# Shaping an antibody against a cyanobacterial DUF302 protein

The target was a DUF302 domain-containing protein from Cyanophyceae, possibly a single domain of it. Its binding site was mostly loop, mixing exposed backbone and charged residues with leucines and aromatic rings.

Target sequence: MILGRLVATVQRVSRYCLEQMVEVLPYYGVPTGEEITLFDPDILIICLPAPEQLYLQTDKPFILWSELEANFKLPIASNPAELAKMLRQTLQDFN

Starting antibody Fv: VH: QVHLVQSGAEVKKPGASVKVSCKASGYTFTNYLMHWVRQAPGQRLEWMGWILTYRGDIRYSQKFQDRVTITRDTSASTAYMELSSLRSEDTAVYYCALDTNPLASFTMDIWGQGTMVTVSS VL: DIVMTQSPDSLAVSLGERATINCKSSQNLYNIHFLNYDLAWYQQKPGQPPKLLFYWASTRASGVPDRFSGSGSGTDFTLTISSLQAEDVAVYYCHQSLTPPDTFGGGTKVEIK

Predicted starting complex, target first:
């Protein structure tokens, strides 16, 4: 599941994920806990800046994406190569 | 429903090391940010570092970077904090705390009971 | 490091009266990635771990009574107890999580007058 404030960013990140042969679900807005349970994604990708009022209580693994700022208090993917690496690491560790 | 249970109180001599455990129950040890925070008697809380439990990514406070080691055992749902080269000023209660919403709030909403570490000179 | 300065260090308030706790940060706490202030409040009672009261400066955590309110922006933040109860006797800490290392205020001890 791919979240973000900017539709174009979500669409670019969705394309990068498809190139990694993973199923993608772009989501525009803030999903509820019930929606996350229903969709049951293996991983969340949060495109920064985050959607307004983003507050998620979930046990799903996540990756942060930023095209403008790579330095953040948590690990960030800022290019398709870093995203691909984080996807493989996260999906292998989750399984 | 998520609970953090820490290892018991310890008394150490200067120059020794201490390893505090923090066992999580009621969730999969996969997606939360776990912090280590200490509090010397009568003092403010002091952040030591965090670990992302699902990937094992770690950030240390620069103050502790040379003496602290944070690790996890995903199969046991347990995190560990080891502090080496202990001094009397390391006498404190050591807490583990979870950020259960690391995507937004960046807060510590679930806390362990604390582990008293006494370093006697 | 971001310095967090609380005032007052201690506060004695009669039951049912208002308690006001101030926290000042050495830098603006606005998070441009999440469009919120990375400022939280914790309550700590003797012999207990801290309990989260507020995040994003003004958002109440689950189970926190309505008499508590958080406010502020930029570098200046306030925790208010509109009508002090006996169970509110504690030390209160502000916390910034914008820039590592996370830092806490020196605490404000609230007592019954």

All structures and binding outcomes here were computed, not measured. Numbering runs sequentially along each chain. Antibody positions are marked heavy or light, and the residues they contact belong to the target.

## Design 1: Heavy 102 and 103

Heavy proline 102 went to alanine and leucine 103 to glutamate. The proline had touched Phe62, and the leucine Ile46, Leu56 and Phe62. Predicted binding was far weaker than that of the starting antibody, which remained the running best. No reliable pose emerged, but a charge probably suited this greasy patch poorly.

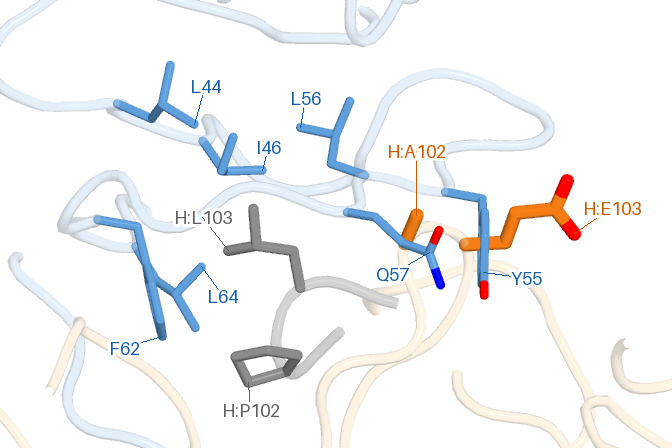
Heavy Pro102 to alanine and Leu103 to glutamate, overlaid on the earlier pose near Ile46, Leu56 and Phe62, with old side chains gray, new ones orange and target residues blue. These views use one predicted model apiece and draw its polar contacts as dashes; the description keeps to bonds found in a majority of the models.

## Design 2: Heavy 100, light 33 and 100

Heavy threonine 100 went to proline, light histidine 33 to tyrosine and light proline 100 to isoleucine. The threonine had no steady partner, the histidine touched Leu48, Phe72 and the Ala50 backbone, and the proline touched Lys73. Following these mutations, the antibody was predicted to bind more tightly and became the running best.

Light Tyr33 kept the histidine's contacts and added hydrogen bonds to the backbone of Glu69 and Asn71, plausibly anchoring that loop. Heavy Pro100 met Gln57, as did heavy Tyr27 and Phe29, while light Ile100 stayed on Lys73. No single mutation could be credited.

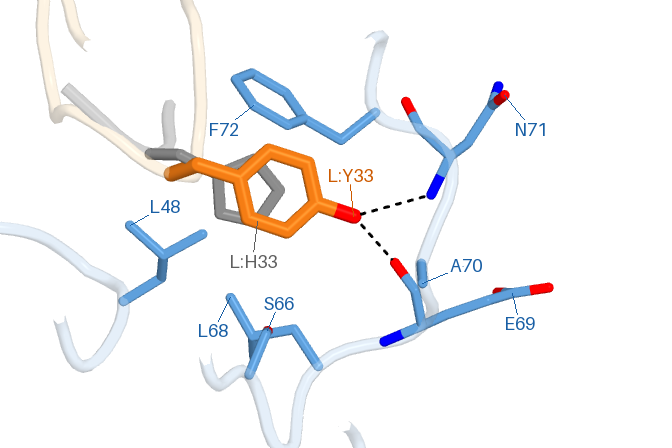
Light His33 to tyrosine, near Leu48, Glu69, Asn71 and Phe72.

## Design 3: Light 33 and 59

Light tyrosine 33, bonded to Glu69 and Asn71, went to tryptophan, and light threonine 59, grazing Gln53, to glutamine. The predicted outcome was a decline in binding. Tryptophan still covered Leu48 and Phe72 but lost those two bonds, probably for want of a hydroxyl. The glutamine found no steady partner.

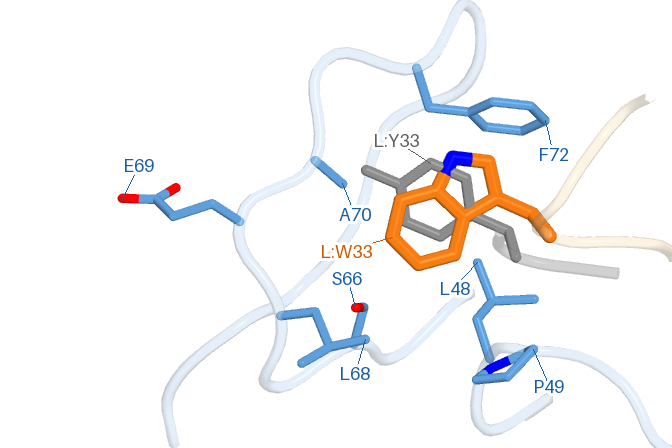
Light Tyr33 to tryptophan, near Leu48, Glu69 and Phe72.

## Design 4: Heavy 54 and 102

Heavy tyrosine 54, against Pro61 and Phe62, went to glutamine. Heavy proline 102, by then only brushing Leu56 and Leu74, went to valine. This variant showed a predicted gain in affinity and became the running best.

Heavy Gln54 bonded to the Asp59 backbone and touched Phe94. Heavy Val102 rested on Leu56 and Phe62 and made a backbone hydrogen bond with Leu56. Proline has no backbone NH to donate, which may explain part of the gain.

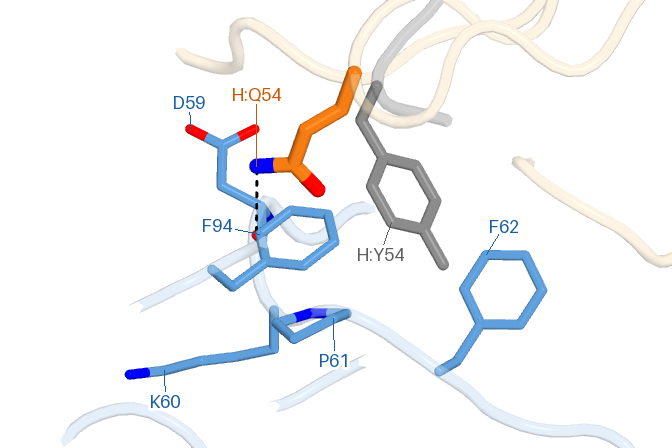
Heavy Tyr54 to glutamine, near Asp59, Phe62 and Phe94.

## Design 5: Heavy 29 and 102

Heavy phenylalanine 29, lying along Gln57, Thr58 and Asp59, went to histidine, and heavy valine 102, on Leu56 and Phe62, to isoleucine. Modelled binding was on par with the running best, which stayed in place. Isoleucine reproduced valine's contacts and histidine gave up only Thr58, so both seemed tolerated.

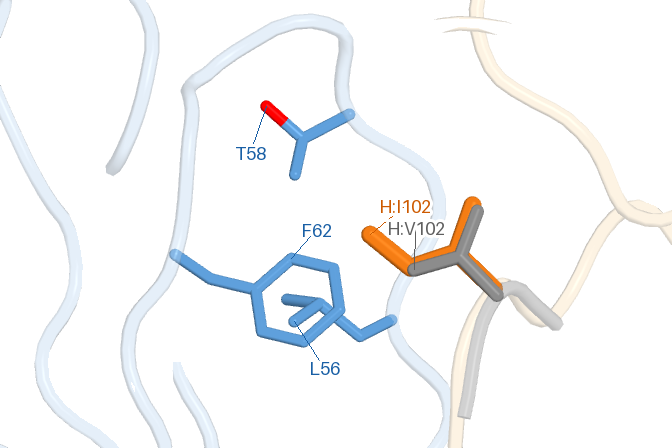
Heavy Val102 to isoleucine, near Leu56 and Phe62.

## Design 6: Heavy 27 and 29, light 97

Heavy tyrosine 27 went to aspartate, heavy phenylalanine 29 to lysine and light serine 97 to alanine. The two rings had shared Gln57, and the serine's backbone had bonded to Lys73. The antibody was then expected to bind far less tightly.

The alanine kept its bond, but the aspartate lost contact, the lysine reached only Gln57, and heavy Thr30 lost its bonds to Asp59. Replacing both rings with charges probably unsettled the first heavy loop.

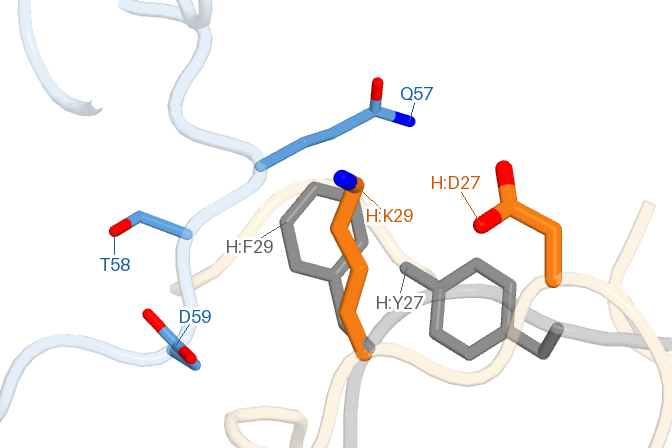
Heavy Tyr27 to aspartate and Phe29 to lysine, near Gln57, Thr58 and Asp59.

## Design 7: Heavy 52, 59 and 100

Heavy leucine 52 went to phenylalanine, arginine 59 to glycine and proline 100 to arginine. They had touched Phe62, the Lys73 backbone, and Tyr55 and Gln57, respectively. The computed result was a steep decline in binding. Phenylalanine added Leu74, but glycine lost the Lys73 hydrogen bond and the new arginine hardly reached the target. Either loss could have mattered.

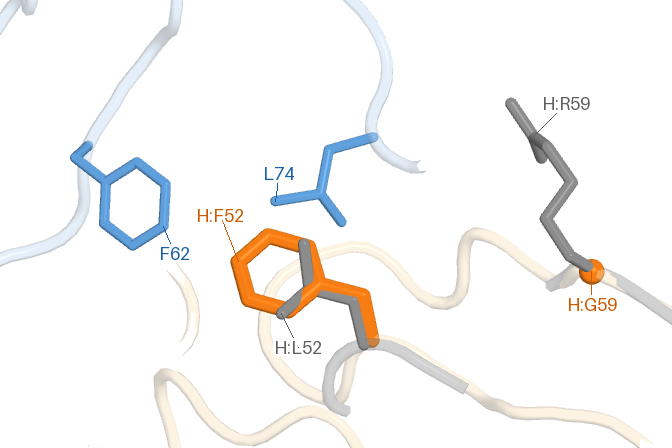
Heavy Leu52 to phenylalanine and Arg59 to glycine, near Phe62 and Leu74, with the old binder overlaid on the new pose.

## Design 8: Heavy 104, light 32 and 37

Heavy alanine 104 went to serine, light isoleucine 32 to threonine and light tyrosine 37 to asparagine. The alanine had grazed Leu54 and the isoleucine Pro49 and Leu68, while the tyrosine had no steady contact. Predicted affinity rose, making this the running best.

Heavy Ser104 hydrogen-bonded to the Leu54 backbone, and light Trp56 settled against the same leucine. The mutated light residues made little or no contact, so serine's hydroxyl was the most visible explanation, though it was not tested alone.

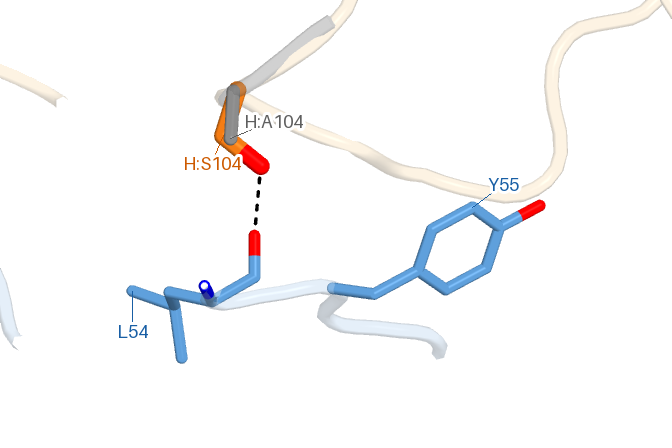
Heavy Ala104 to serine, near Leu54 and Tyr55.

## Design 9: Heavy 29, 31 and 100

Heavy phenylalanine 29 went to tyrosine, asparagine 31 to threonine and proline 100 to isoleucine. The ring had spanned Gln57 to Asp59, the asparagine held Asp59, and the proline touched Gln57. Modelled binding was weaker than that of the running best.

Tyrosine and threonine each added a hydrogen bond, and isoleucine kept Gln57. Elsewhere, heavy Tyr27 lost Gln57 and light Trp56 lost Leu54, but the contacts did not clearly explain the result.

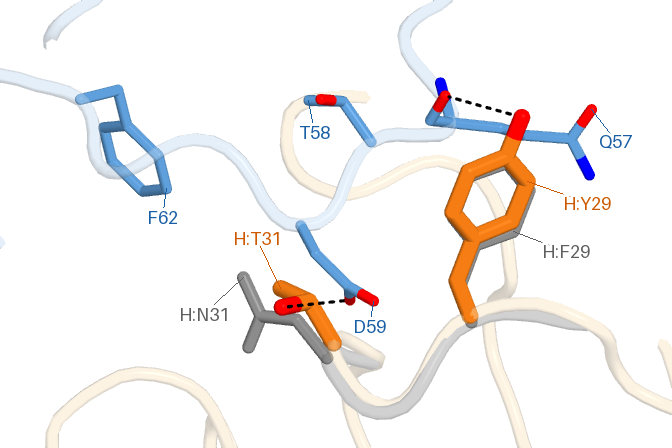
Heavy Phe29 to tyrosine and Asn31 to threonine, near Gln57, Thr58 and Asp59.

## Design 10: Heavy 31, light 33 and 100

Heavy asparagine 31 went to threonine, light tyrosine 33 to tryptophan and light isoleucine 100 to methionine. Their partners had included Asp59, the Glu69 and Asn71 backbone, and Lys73, respectively. This antibody was predicted to bind much less tightly. Methionine kept Lys73, but threonine lost the backbone bond to Asp59 and tryptophan again missed tyrosine's two bonds, probably loosening both ends of the site.

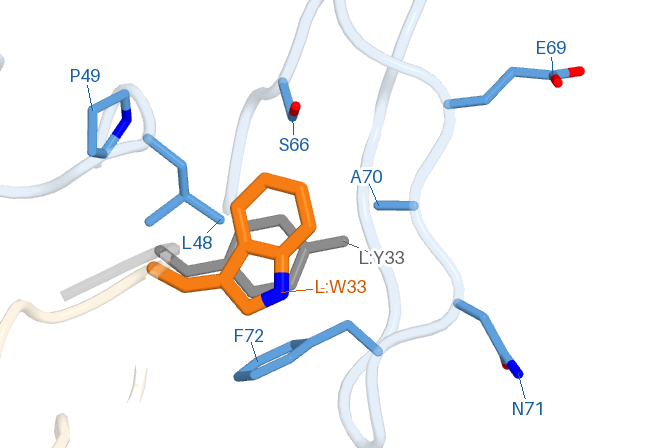
Light Tyr33 to tryptophan, near Leu48, Glu69, Asn71 and Phe72.

## Design 11: Heavy 54 and 55, light 97

Heavy glutamine 54 went to asparagine, heavy arginine 55 to glycine and light serine 97 to aspartate. The glutamine had held Asp59 and Phe94, the arginine skimmed Phe62 and Pro75, and the serine bonded to Lys73. The predicted outcome was a decline. Aspartate gained a salt bridge with Lys73, but glycine touched nothing steadily, and asparagine, one carbon shorter than glutamine, seemed unable to reach the Asp59 backbone.

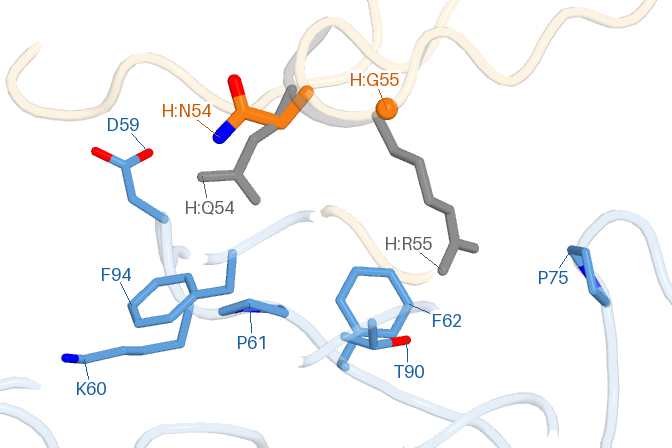
Heavy Gln54 to asparagine and Arg55 to glycine, near Asp59, Phe62, Pro75 and Phe94.

## Design 12: Heavy 54 and 104, light 33

Heavy glutamine 54 went to arginine, heavy serine 104 to threonine and light tyrosine 33 to phenylalanine. All had bonded to target backbone, at Asp59, Leu54, and Glu69 and Asn71, respectively. The variant showed a large loss in predicted affinity. Threonine preserved its bond, while arginine and phenylalanine kept some packing but lost those bonds, suggesting that packing alone was not enough.

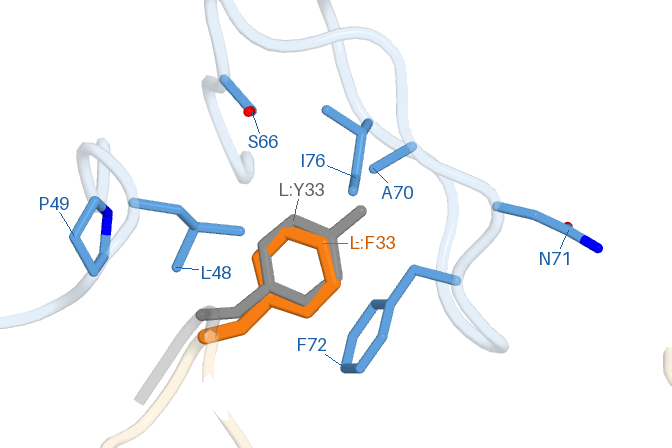
Light Tyr33 to phenylalanine, near Leu48, Asn71 and Phe72.

## Design 13: Heavy 29, 100 and 106

Heavy phenylalanine 29 went to tryptophan, proline 100 to aspartate and phenylalanine 106 to glycine. The first two had shared Gln57, and the third covered Phe72, Lys73 and Leu74. Computed binding was far weaker than that of the running best. Tryptophan and aspartate made no steady contact, and glycine only brushed Lys73, probably leaving a hydrophobic surface poorly covered.

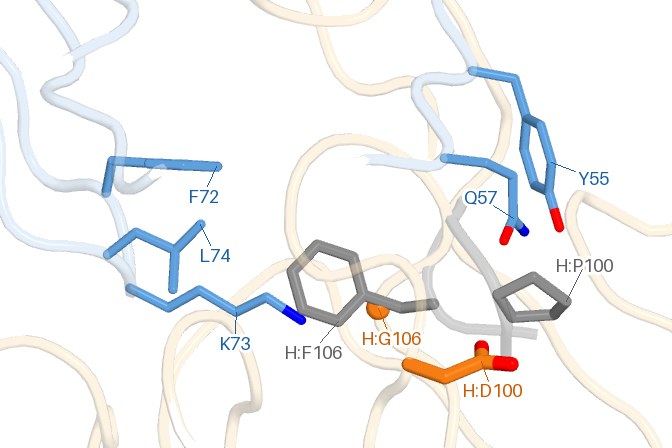
Heavy Phe106 to glycine and Pro100 to aspartate, near Gln57, Phe72, Lys73 and Leu74.

## Design 14: Heavy 30 and 104

Heavy threonine 30, bonded twice to Asp59, went to glutamate, and heavy serine 104, bonded to Leu54, to valine. The antibody was expected to bind far less tightly. Glutamate rested on Phe94 and valine on Leu54, with all three bonds gone. Both hydroxyls had been removed, and Asp59 may also have repelled the glutamate.

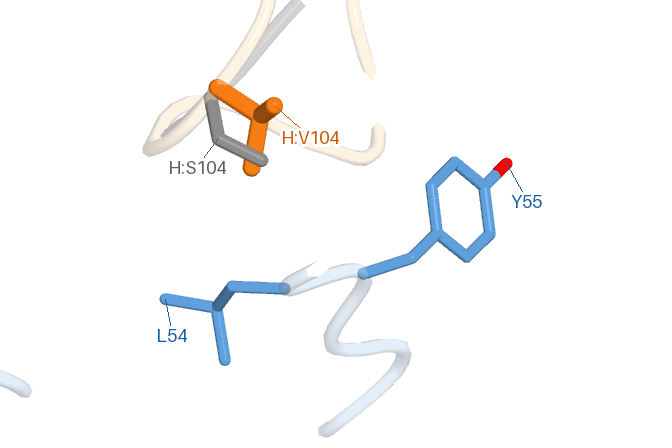
Heavy Ser104 to valine, near Leu54 and Tyr55.

## Design 15: Light 33 and 55

Light tyrosine 33, on Leu48 and the Glu69 to Phe72 loop, went to serine. Light tyrosine 55, a framework residue against the target's Tyr55, went to arginine. The modelled outcome was a sharp decline in binding. Arginine kept that contact, but serine lost Glu69, Asn71 and Phe72. A hydroxyl apparently needed the ring's reach.

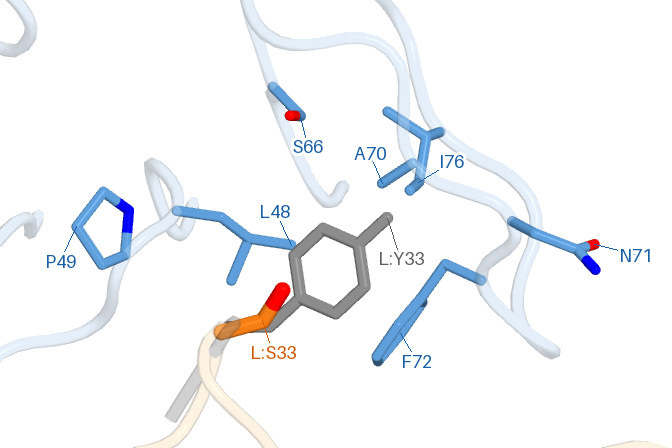
Light Tyr33 to serine, near Leu48, Asn71 and Phe72.

## Design 16: Heavy 30 and 103

Heavy threonine 30, bonded to Asp59, went to leucine, and heavy leucine 103, on Leu56 and Phe62, to arginine. Predicted affinity fell steeply. The new leucine traded Asp59 for Phe94, and arginine left the hydrophobic patch for Tyr55. As in Design 1, a charge at heavy 103 seemed unwelcome.

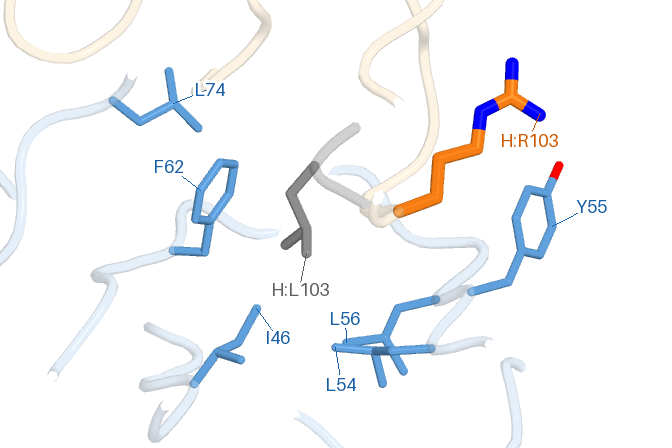
Heavy Leu103 to arginine, near Tyr55, Leu56 and Phe62.

## Design 17: Heavy 52, light 59

Heavy leucine 52, against Phe62, went to glycine, and light threonine 59, grazing Gln53, to serine. Modelled binding was far weaker than that of the running best. Neither replacement made steady contact, and heavy Tyr27 and Phe29 lost Gln57. Removing the leucine's hydrophobic bulk was the likelier cause.

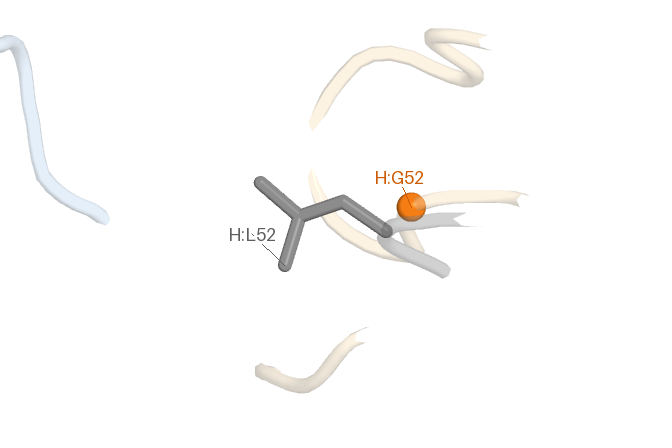
Heavy Leu52 to glycine, with the old binder overlaid on the new pose and no target residue close enough to draw.

## What this target wants

Design 8 was the best overall, carrying forward the mutations of Designs 2 and 4. It was predicted to bind far better than the starting antibody, with moderate confidence in its interface.

Final sequence: VH: QVHLVQSGAEVKKPGASVKVSCKASGYTFTNYLMHWVRQAPGQRLEWMGWILTQRGDIRYSQKFQDRVTITRDTSASTAYMELSSLRSEDTAVYYCALDPNVLSSFTMDIWGQGTMVTVSS VL: DIVMTQSPDSLAVSLGERATINCKSSQNLYNTYFLNNDLAWYQQKPGQPPKLLFYWASTRASGVPDRFSGSGSGTDFTLTISSLQAEDVAVYYCHQSLTIPDTFGGGTKVEIK

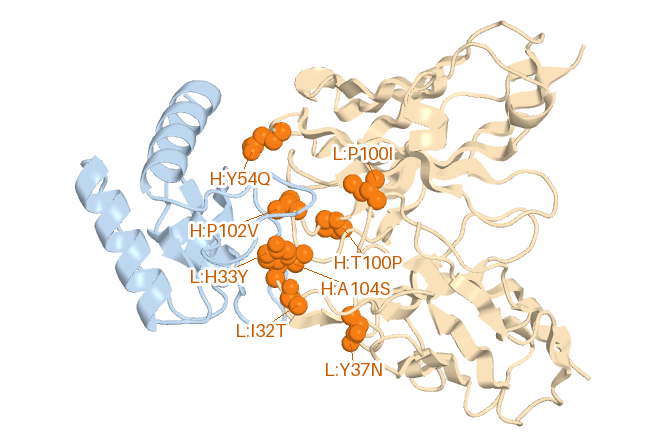
The final complex, with the target pale blue, the antibody pale orange and side chains that differ from the start as orange spheres.

The predictions favored side chains that reached exposed target backbone: light Tyr33 for Glu69 and Asn71, heavy Gln54 for Asp59, and a small hydroxyl at heavy 104 for Leu54. They also favored keeping heavy Thr30 on Asp59, and heavy Tyr27, Phe29 and Pro100 around Gln57.

Hydrophobic packing supplied the rest, with heavy Leu52 on Phe62, valine or isoleucine at heavy 102 and leucine at heavy 103 on Leu56 and Phe62, and heavy Phe106 across Phe72 to Leu74.

Since mutations came in groups, these preferences remain inferences. On that basis, the predictions argued against charges at heavy 100 or 103, glycine in place of packing residues, and trading light Tyr33 for a side chain without both its ring and its hydroxyl.